# Side-chain replacements in a minibinder against a MarR-type helix-turn-helix domain

The site on this HTH MarR-type domain-containing protein posed a mixed chemical problem: a largely helical surface of aromatic and aliphatic side chains, interspersed with arginines and lysines. A 93-residue minibinder had to cover the nonpolar parts while accommodating the charges. All structures and outcomes described here were predicted by a model, and none was measured.

Target: MEKYKSIDHQLRATWQTVAKMYNEQAVKHDSTMATAFVLLNIDKVKGTPSTALGPLMGMEPTSLSRILKNMEDKGAISREKNPEDGRSVIIKLTAYGKEMRAISKGHVIQFNDTVMHHVTEKDLEGFFKVTSAINKLIATKEIYKEISKKAV

Starting binder: DDLDDDNGYDALMAAAKEIEKNGYNLKESLKFLKKQAKKSSGEASDVLDLAAAFVKNYVKENGLDEDDVTSSTTVPIIESFFLTVFVGLLLSD

A model of the two together, with the target as the first chain:
């Protein structure tokens, strides 16, 4: 079909299929997208102050508090008193939270490894060459270049 | 019949389709996502709130004029949210 030869249609269709696959793997391991996103924003060594996490994620305190409570109830995070600010806590990954993050990362690694082993190096190079060309043409504004355009 | 509101991915894609169908601008899109989050529960609610935050931050971080952002910009951002999170996991080491 002609739509399957469109570059932009193919890019959108493929990334949606990959995203759906990742979600299905997360569900199989009792993980969620919300959990995965919060885990990315918590410093895995020091933790992250609760008052800093909302602004980092662009979230309202009420919505973030609900998500954090669910994660705490599942044992993925813990709250520690912030010695520098008694009105906030430090949100830290538990051992289980670190395991959840590692499993989710493992799914992404496995996808990439599997695809790379099922295609030739030449085809993979071609894919990166095409995607780089798209980015360059967009950055240089070549896609919709107007001959008669002029500043007023 | 059942939109499967407990599936965060399905909830997000359904919201993106509605934004595209109605041609919502940025302000309308954010209001819609937040309204749907309040009407939803569980993962669907959490994902819709996170997507609203993600779109808002994307517009800010890329210096886009909020008045010029249409559904043609917000819909692809929303649709890429799950992939962006999982790619972030790969690159976070």

Each variant was made from, and compared with, the working design, the best one up to that point. Replacements always refer to the binder.

## 1. E43D+V47T+L83W

In helix 3, Glu43 lay against the target's Thr32 and hydrogen-bonded to the backbone of Met33 and Ala34, while Val47 touched Met33. In helix 4, Leu83 met the target's Trp15 and Tyr22. The model suggested that the replacements left affinity about where it was, and they were not kept. Asp43 retained only Thr32, Thr47 grazed Ala34, and Trp83 retained Trp15, so the lost contacts appeared dispensable.

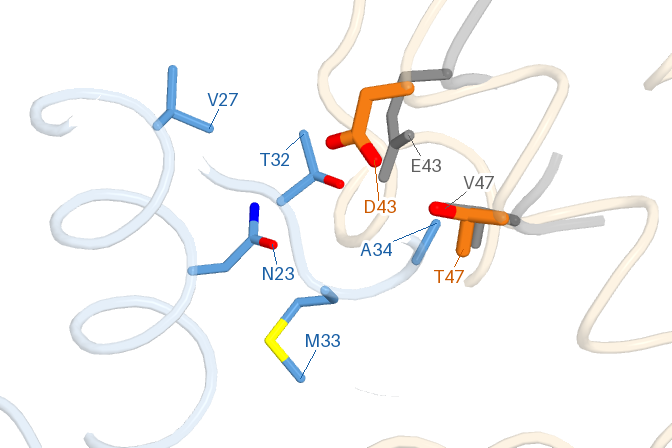
E43D and V47T near the target's Thr32, Met33 and Ala34, with old side chains gray, new ones orange and target residues blue. Dashes in these pictures mark polar contacts in a single prediction; the text goes by what most predictions agree on, which may be fewer bonds.

## 2. V75D+G88V+S92Y

All three positions lay in helix 4. Val75 and Gly88 brushed the target's Arg12 and Leu40, respectively, and Ser92 hydrogen-bonded to its Arg101. Together the replacements pushed predicted binding sharply downward and were discarded. No reliable bound arrangement emerged. Added bulk at 88 or 92 may have crowded the interface, but no replacement was isolated.

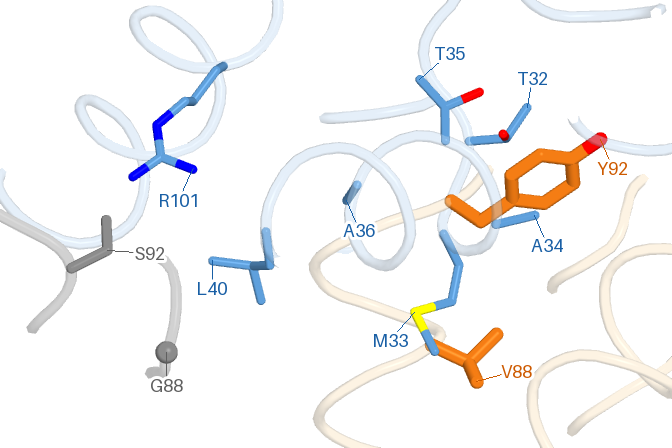
S92Y and G88V, overlaid on the working design's pose, near the target's Leu40 and Arg101.

## 3. E43F+D46M+S92F

Glu43 bonded to the target's backbone, and Ser92 to its Arg101. Asp46, in helix 3, paired with the target's Arg66 and touched Ala34 and Ile67. Against the working design, this variant greatly lowered predicted affinity and was dropped. The model could not place it with confidence, plausibly because nonpolar side chains had displaced all these polar interactions at once.

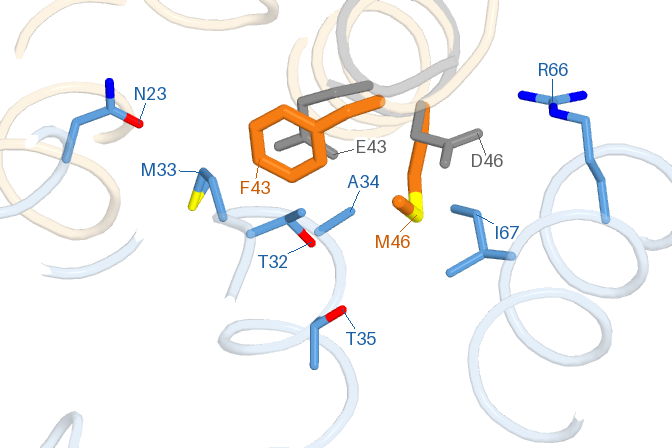
E43F and D46M, overlaid on the working design's pose, near the target's Thr32, Ala34 and Arg66.

## 4. D49E+E79D

Asp49, in helix 3, engaged the target's Ser63 and Arg66; Glu79, in helix 4, engaged its Arg12 and Gln16. Neither the variant nor the working design was clearly the better predicted binder, so the latter stood. Both salt bridges survived, and Asp79 exchanged the Gln16 hydrogen bond for a backbone-mediated one with Trp15. Either acid length apparently sufficed.

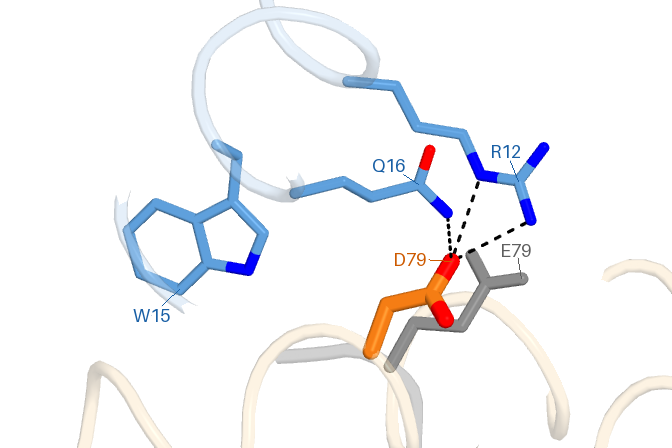
E79D beside the target's Arg12, Trp15 and Gln16.

## 5. E43D

This replacement alone shortened Glu43, which reached the target's Thr32 and the backbone of Met33 and Ala34. Introducing it gave no real shift in computed binding, and it was not adopted. Asp43 still lay against Thr32 without the backbone bonds, suggesting that they contributed little here.

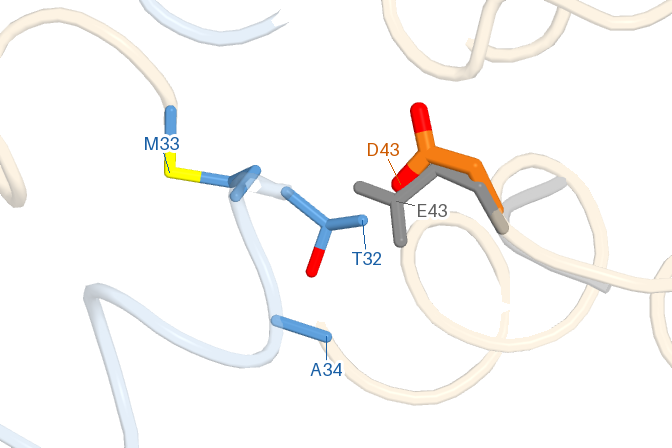
E43D beside the target's Thr32, Met33 and Ala34.

## 6. E20D+S80V

Glu20, in helix 1, only skimmed the target's Arg12, as Ser80, in helix 4, did its Trp15. Predicted binding held steady, and the working design stayed. Asp20 had no persistent partner and Val80 remained marginal to Trp15, so both probably lay too far out to matter.

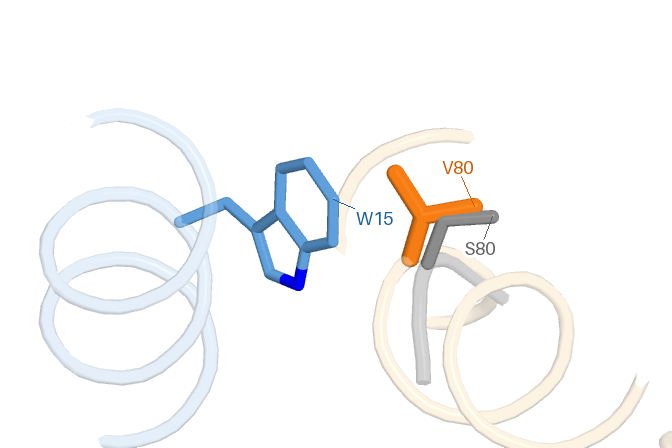
S80V near the target's Trp15.

## 7. F81A

Phe81, in helix 4, rested against the target's Phe37. The model suggested that cutting it back to alanine left affinity far lower, and the variant was rejected. No dependable complex was obtained. A methyl group presumably could not replace the ring, either against Phe37 or in supporting the binder's own fold.

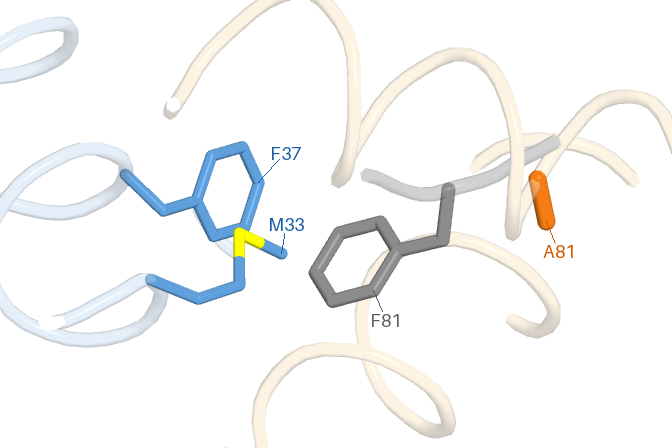
F81A, overlaid on the working design's pose, near the target's Met33 and Phe37.

## 8. F82M

The neighboring Phe82 contacted the target's Asn23 and Met33. Methionine moved predicted binding essentially nowhere and was not retained. Met82 kept both partners and added Ala19, while the binder's Val85 and Leu89 lost some packing. An aromatic ring therefore seemed unnecessary at this position.

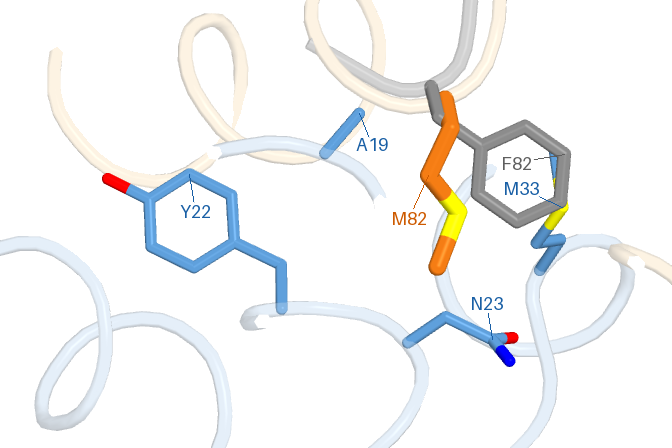
F82M among the target's Ala19, Asn23 and Met33.

## 9. L50M+F86W

Leu50, in helix 3, sat among the target's Ala34, Phe37, Met59 and Ile67. Phe86, in helix 4, touched its Tyr22 and Val108. Relative to the working design, the pair raised predicted affinity and was carried forward. Met50 gave up Ile67, whereas Trp86 added Ala26, Ala36 and Ser104. The larger indole may have filled this mostly nonpolar space better, although the replacements were not tested separately.

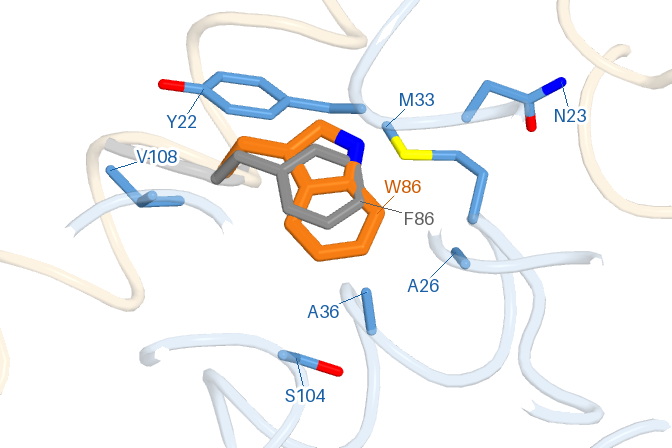
F86W among the target's Tyr22, Ala26, Ala36, Ser104 and Val108.

## 10. N57K+F82T+L89F

Asn57, in helix 3, had no lasting partner. Phe82 met the target's Asn23 and Met33, and Leu89, in helix 4, now met only its Leu40. Of the two designs, the variant was the better predicted binder, and it became the working design.

Lys57 hydrogen-bonded to the backbone of the target's Leu56, and Thr82 bonded to Trp15 while still touching Met33. Phe89 spread across the target's Ala36, Leu39, Leu40, Arg101, Ser104 and Lys105. A ring could suit this pocket, since arginine and lysine have nonpolar stems, but the gain belonged to the whole set.

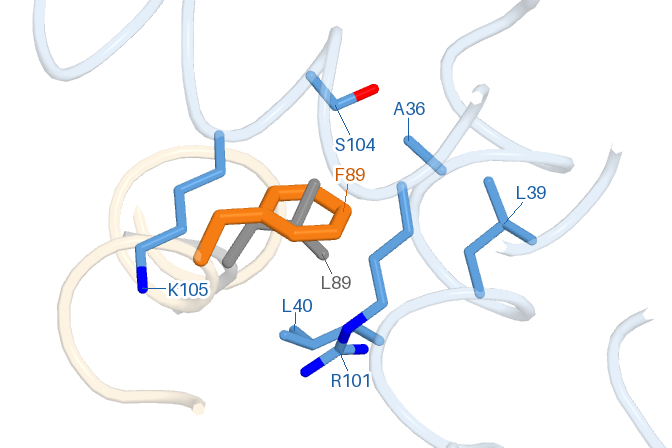
L89F among the target's Ala36, Leu39, Leu40, Arg101, Ser104 and Lys105.

## 11. L83Y

Leu83 by now touched only the target's Trp15. Introducing tyrosine improved computed binding, and the replacement was kept. Tyr83 had the same partner, while the binder's Leu90 gained the target's Lys105 and its Asp93 gained Arg101. Ring-to-ring packing may have helped, but tryptophan had brought no gain in variant 1, so aromaticity alone was an incomplete explanation.

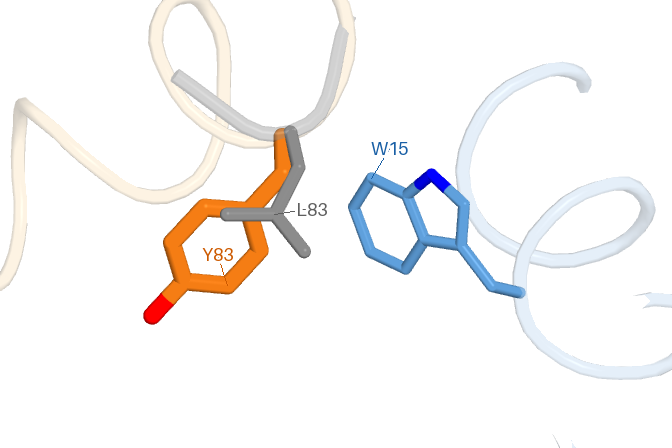
L83Y beside the target's Trp15.

## 12. A53G+S80V+D93N

Ala53, in helix 3, touched the target's Gly58, and Ser80 had no stable contact. The terminal Asp93 formed salt bridges with the target's Lys44, Arg101 and Lys105. Predicted binding was about unchanged, and the set was left behind. Gly53 made only glancing contact and Val80 none that lasted. Asn93 kept backbone-mediated bonds to Lys44 and Arg101, so the terminal side-chain charge seemed expendable.

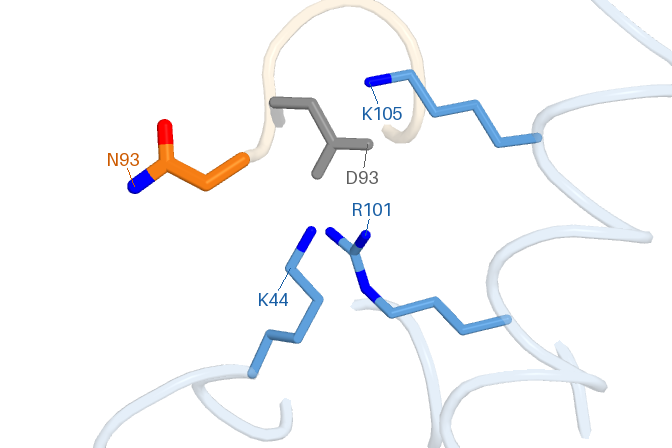
D93N near the target's Lys44, Arg101 and Lys105.

## 13. E43L+V75A

Glu43 now hydrogen-bonded to the target's Thr32 as well as the Met33 and Ala34 backbone, while Val75 brushed its Arg12. The model put the variant's affinity far below that of the working design, which stood. Leu43 merely lay against Thr32, and Ala75 lost steady contact. Because aspartate had shed the backbone bonds harmlessly, a nonpolar group at this polar spot was a likelier cause than lost bonds alone. Val75, also replaced in variant 2, could have mattered too.

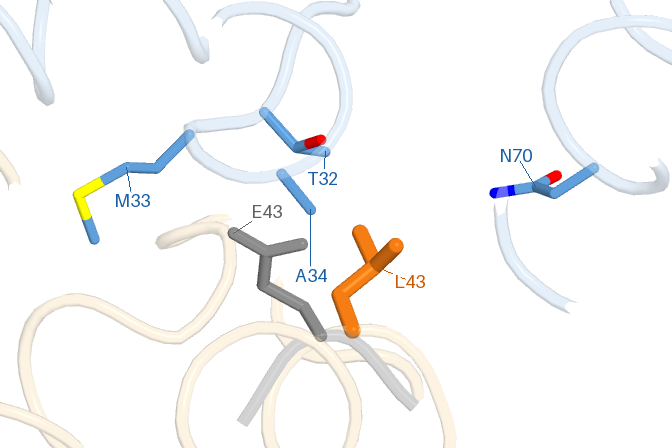
E43L beside the target's Thr32, Met33 and Ala34.

## 14. E43D+E79M

Glu43 held the target's Thr32–Ala34 stretch, and Glu79 engaged its Arg12 and Gln16. The pair pushed predicted binding neither up nor down and was not adopted. Asp43 preserved the hydrogen bonds this time. Met79 leaned on Gln16 and gave up the Arg12 salt bridge, which was apparently not essential.

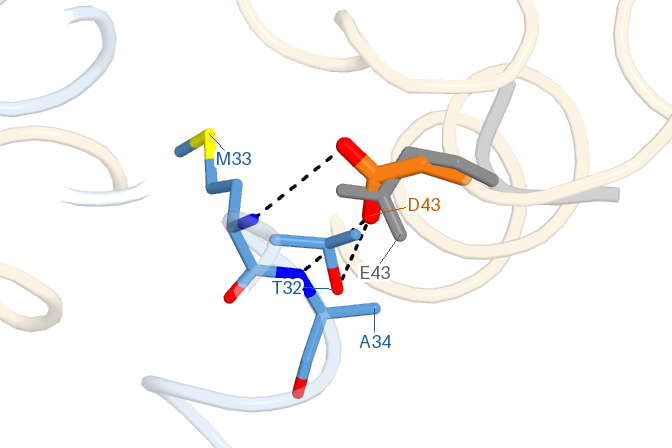
E43D against the target's Thr32, Met33 and Ala34.

## 15. Y9L+E43D+A53G

Tyr9, in helix 1, bonded to the backbone of the target's Gln16 and covered Ala19, Lys20, Asn23 and Met33. Glu43 held the target's Thr32–Ala34 stretch, and Ala53 touched its Gly58. With the working design as baseline, the set raised predicted affinity and was carried forward.

Leu9 kept the packing without the hydrogen bond, and the binder's Met13 gained the target's Gln16. Asp43 still bonded to Thr32 and Ala34, while Gly53 grazed Met57 and Gly58. The other replacements had appeared in neutral variants, which pointed toward Y9L, perhaps through closer seating of helix 1, without isolating it.

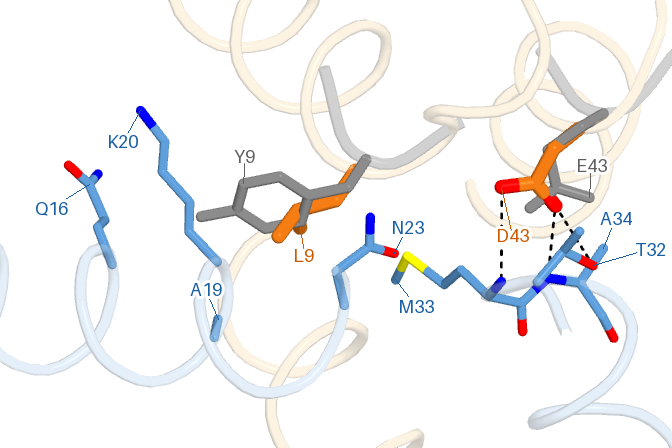
Y9L and E43D near the target's Gln16, Ala19, Lys20, Asn23, Thr32 and Ala34.

## 16. T82Y

Thr82 hydrogen-bonded to the target's Trp15 and touched its Met33. Of the two designs, the working one was by far the better predicted binder, and it remained. Tyr82 lay against Trp15 and Ala19 without the hydrogen bond, and the binder's Trp86 lost the target's Ala19. Phenylalanine had been accommodated earlier, so the added hydroxyl or competition with Trp86 may have been responsible.

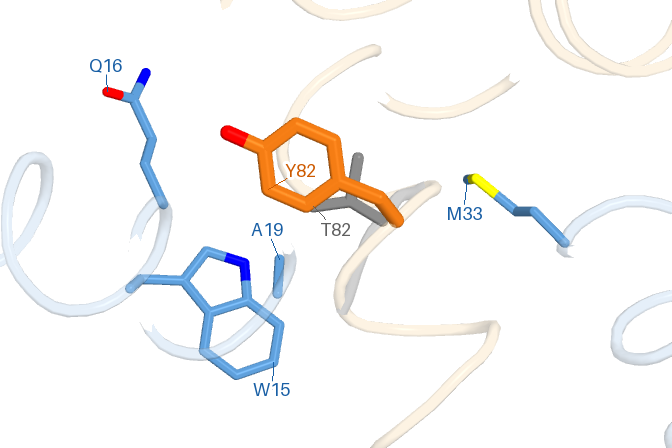
T82Y among the target's Trp15, Ala19 and Met33.

## 17. V85L+F89Y

Val85, in helix 4, touched the target's Met33 and Phe37, and Phe89 occupied the pocket around its Leu39 and Leu40. Introducing the pair gave a decline in computed binding, and it was discarded. Leu85 added Ala36, while Tyr89 bonded to the backbone of Ala36 and Leu40 but lost Leu39. Helix 1 also lost contacts. The extra bulk or buried hydroxyl may have cost more than the new bonds returned.

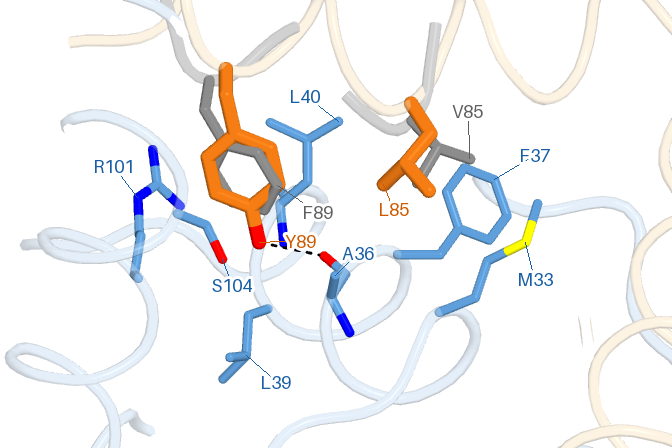
F89Y and V85L near the target's Met33, Ala36, Phe37, Leu39 and Leu40.

## 18. G53P+E79I+F89L

Gly53 skimmed the target's Met57 and Gly58, Glu79 paired with its Arg12, and Phe89 filled the pocket by its Leu40. Predicted binding deteriorated greatly, and the variant was rejected. The binder shifted on the target: Pro53 met Gly58, Ile79 met Gln16, and Leu89 only grazed the pocket. Proline may have distorted helix 3, and leucine probably underfilled the pocket, but their effects could not be separated.

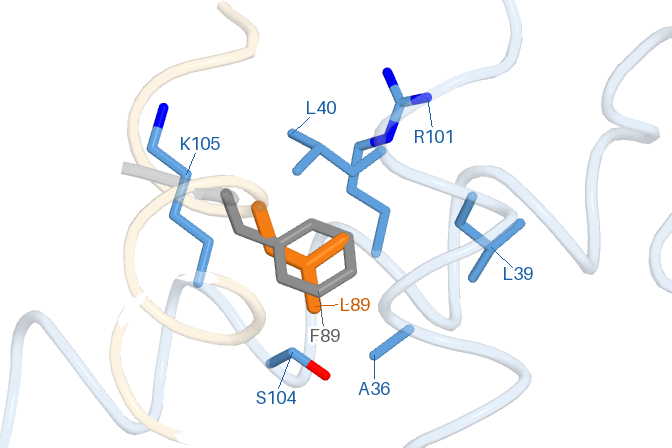
F89L among the target's Ala36, Leu39, Leu40, Arg101 and Ser104.

## The resulting design and the target's preferences

Variant 15 was the best overall, carrying Y9L+E43D+L50M+A53G+N57K+F82T+L83Y+F86W+L89F. Its predicted binding was far better than that of the starting design, and its interface was modelled with confidence.

Final binder: DDLDDDNGLDALMAAAKEIEKNGYNLKESLKFLKKQAKKSSGDASDVLDMAAGFVKKYVKENGLDEDDVTSSTTVPIIESFTYTVWVGFLLSD

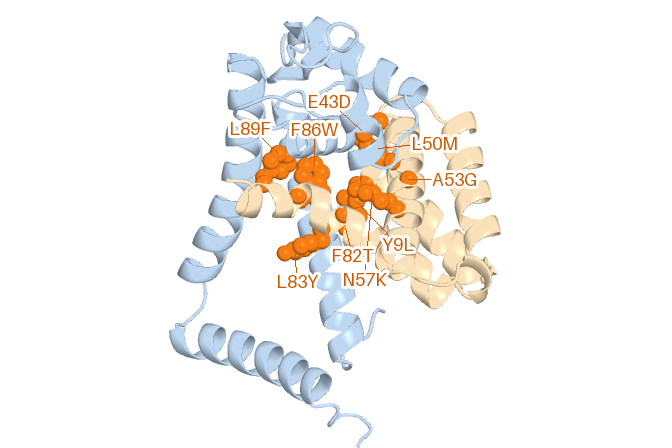
The final complex, with the target pale blue, the binder pale orange and side chains that differ from the start as orange spheres.

The predictions favored a largely nonpolar face on helix 4: Phe81 against the target's Phe37, Tyr83 against its Trp15, Trp86 beside its Tyr22 and Ala36, and Phe89 by its Leu39 and Leu40. Among these rings, the compact Thr82 and Val85 were preferred. Leu9 and Met50 supplied flanking nonpolar contacts, although they, like Trp86 and Phe89, entered only in combinations.

In helix 3, the predictions favored either acid at 43, facing the target's Thr32–Ala34 stretch, and the best design kept Asp46 opposite its Arg66. Acidic side chains at 79 and 93 appeared optional. The clearest replacements to avoid were alanine at 81 and, with Trp86 present, tyrosine at 82. Nonpolar residues at 43 or 46, added bulk at 85, 88 or 92, proline at 53, and tyrosine or a return to leucine at 89 were disfavored only within combinations, so they remained suspects.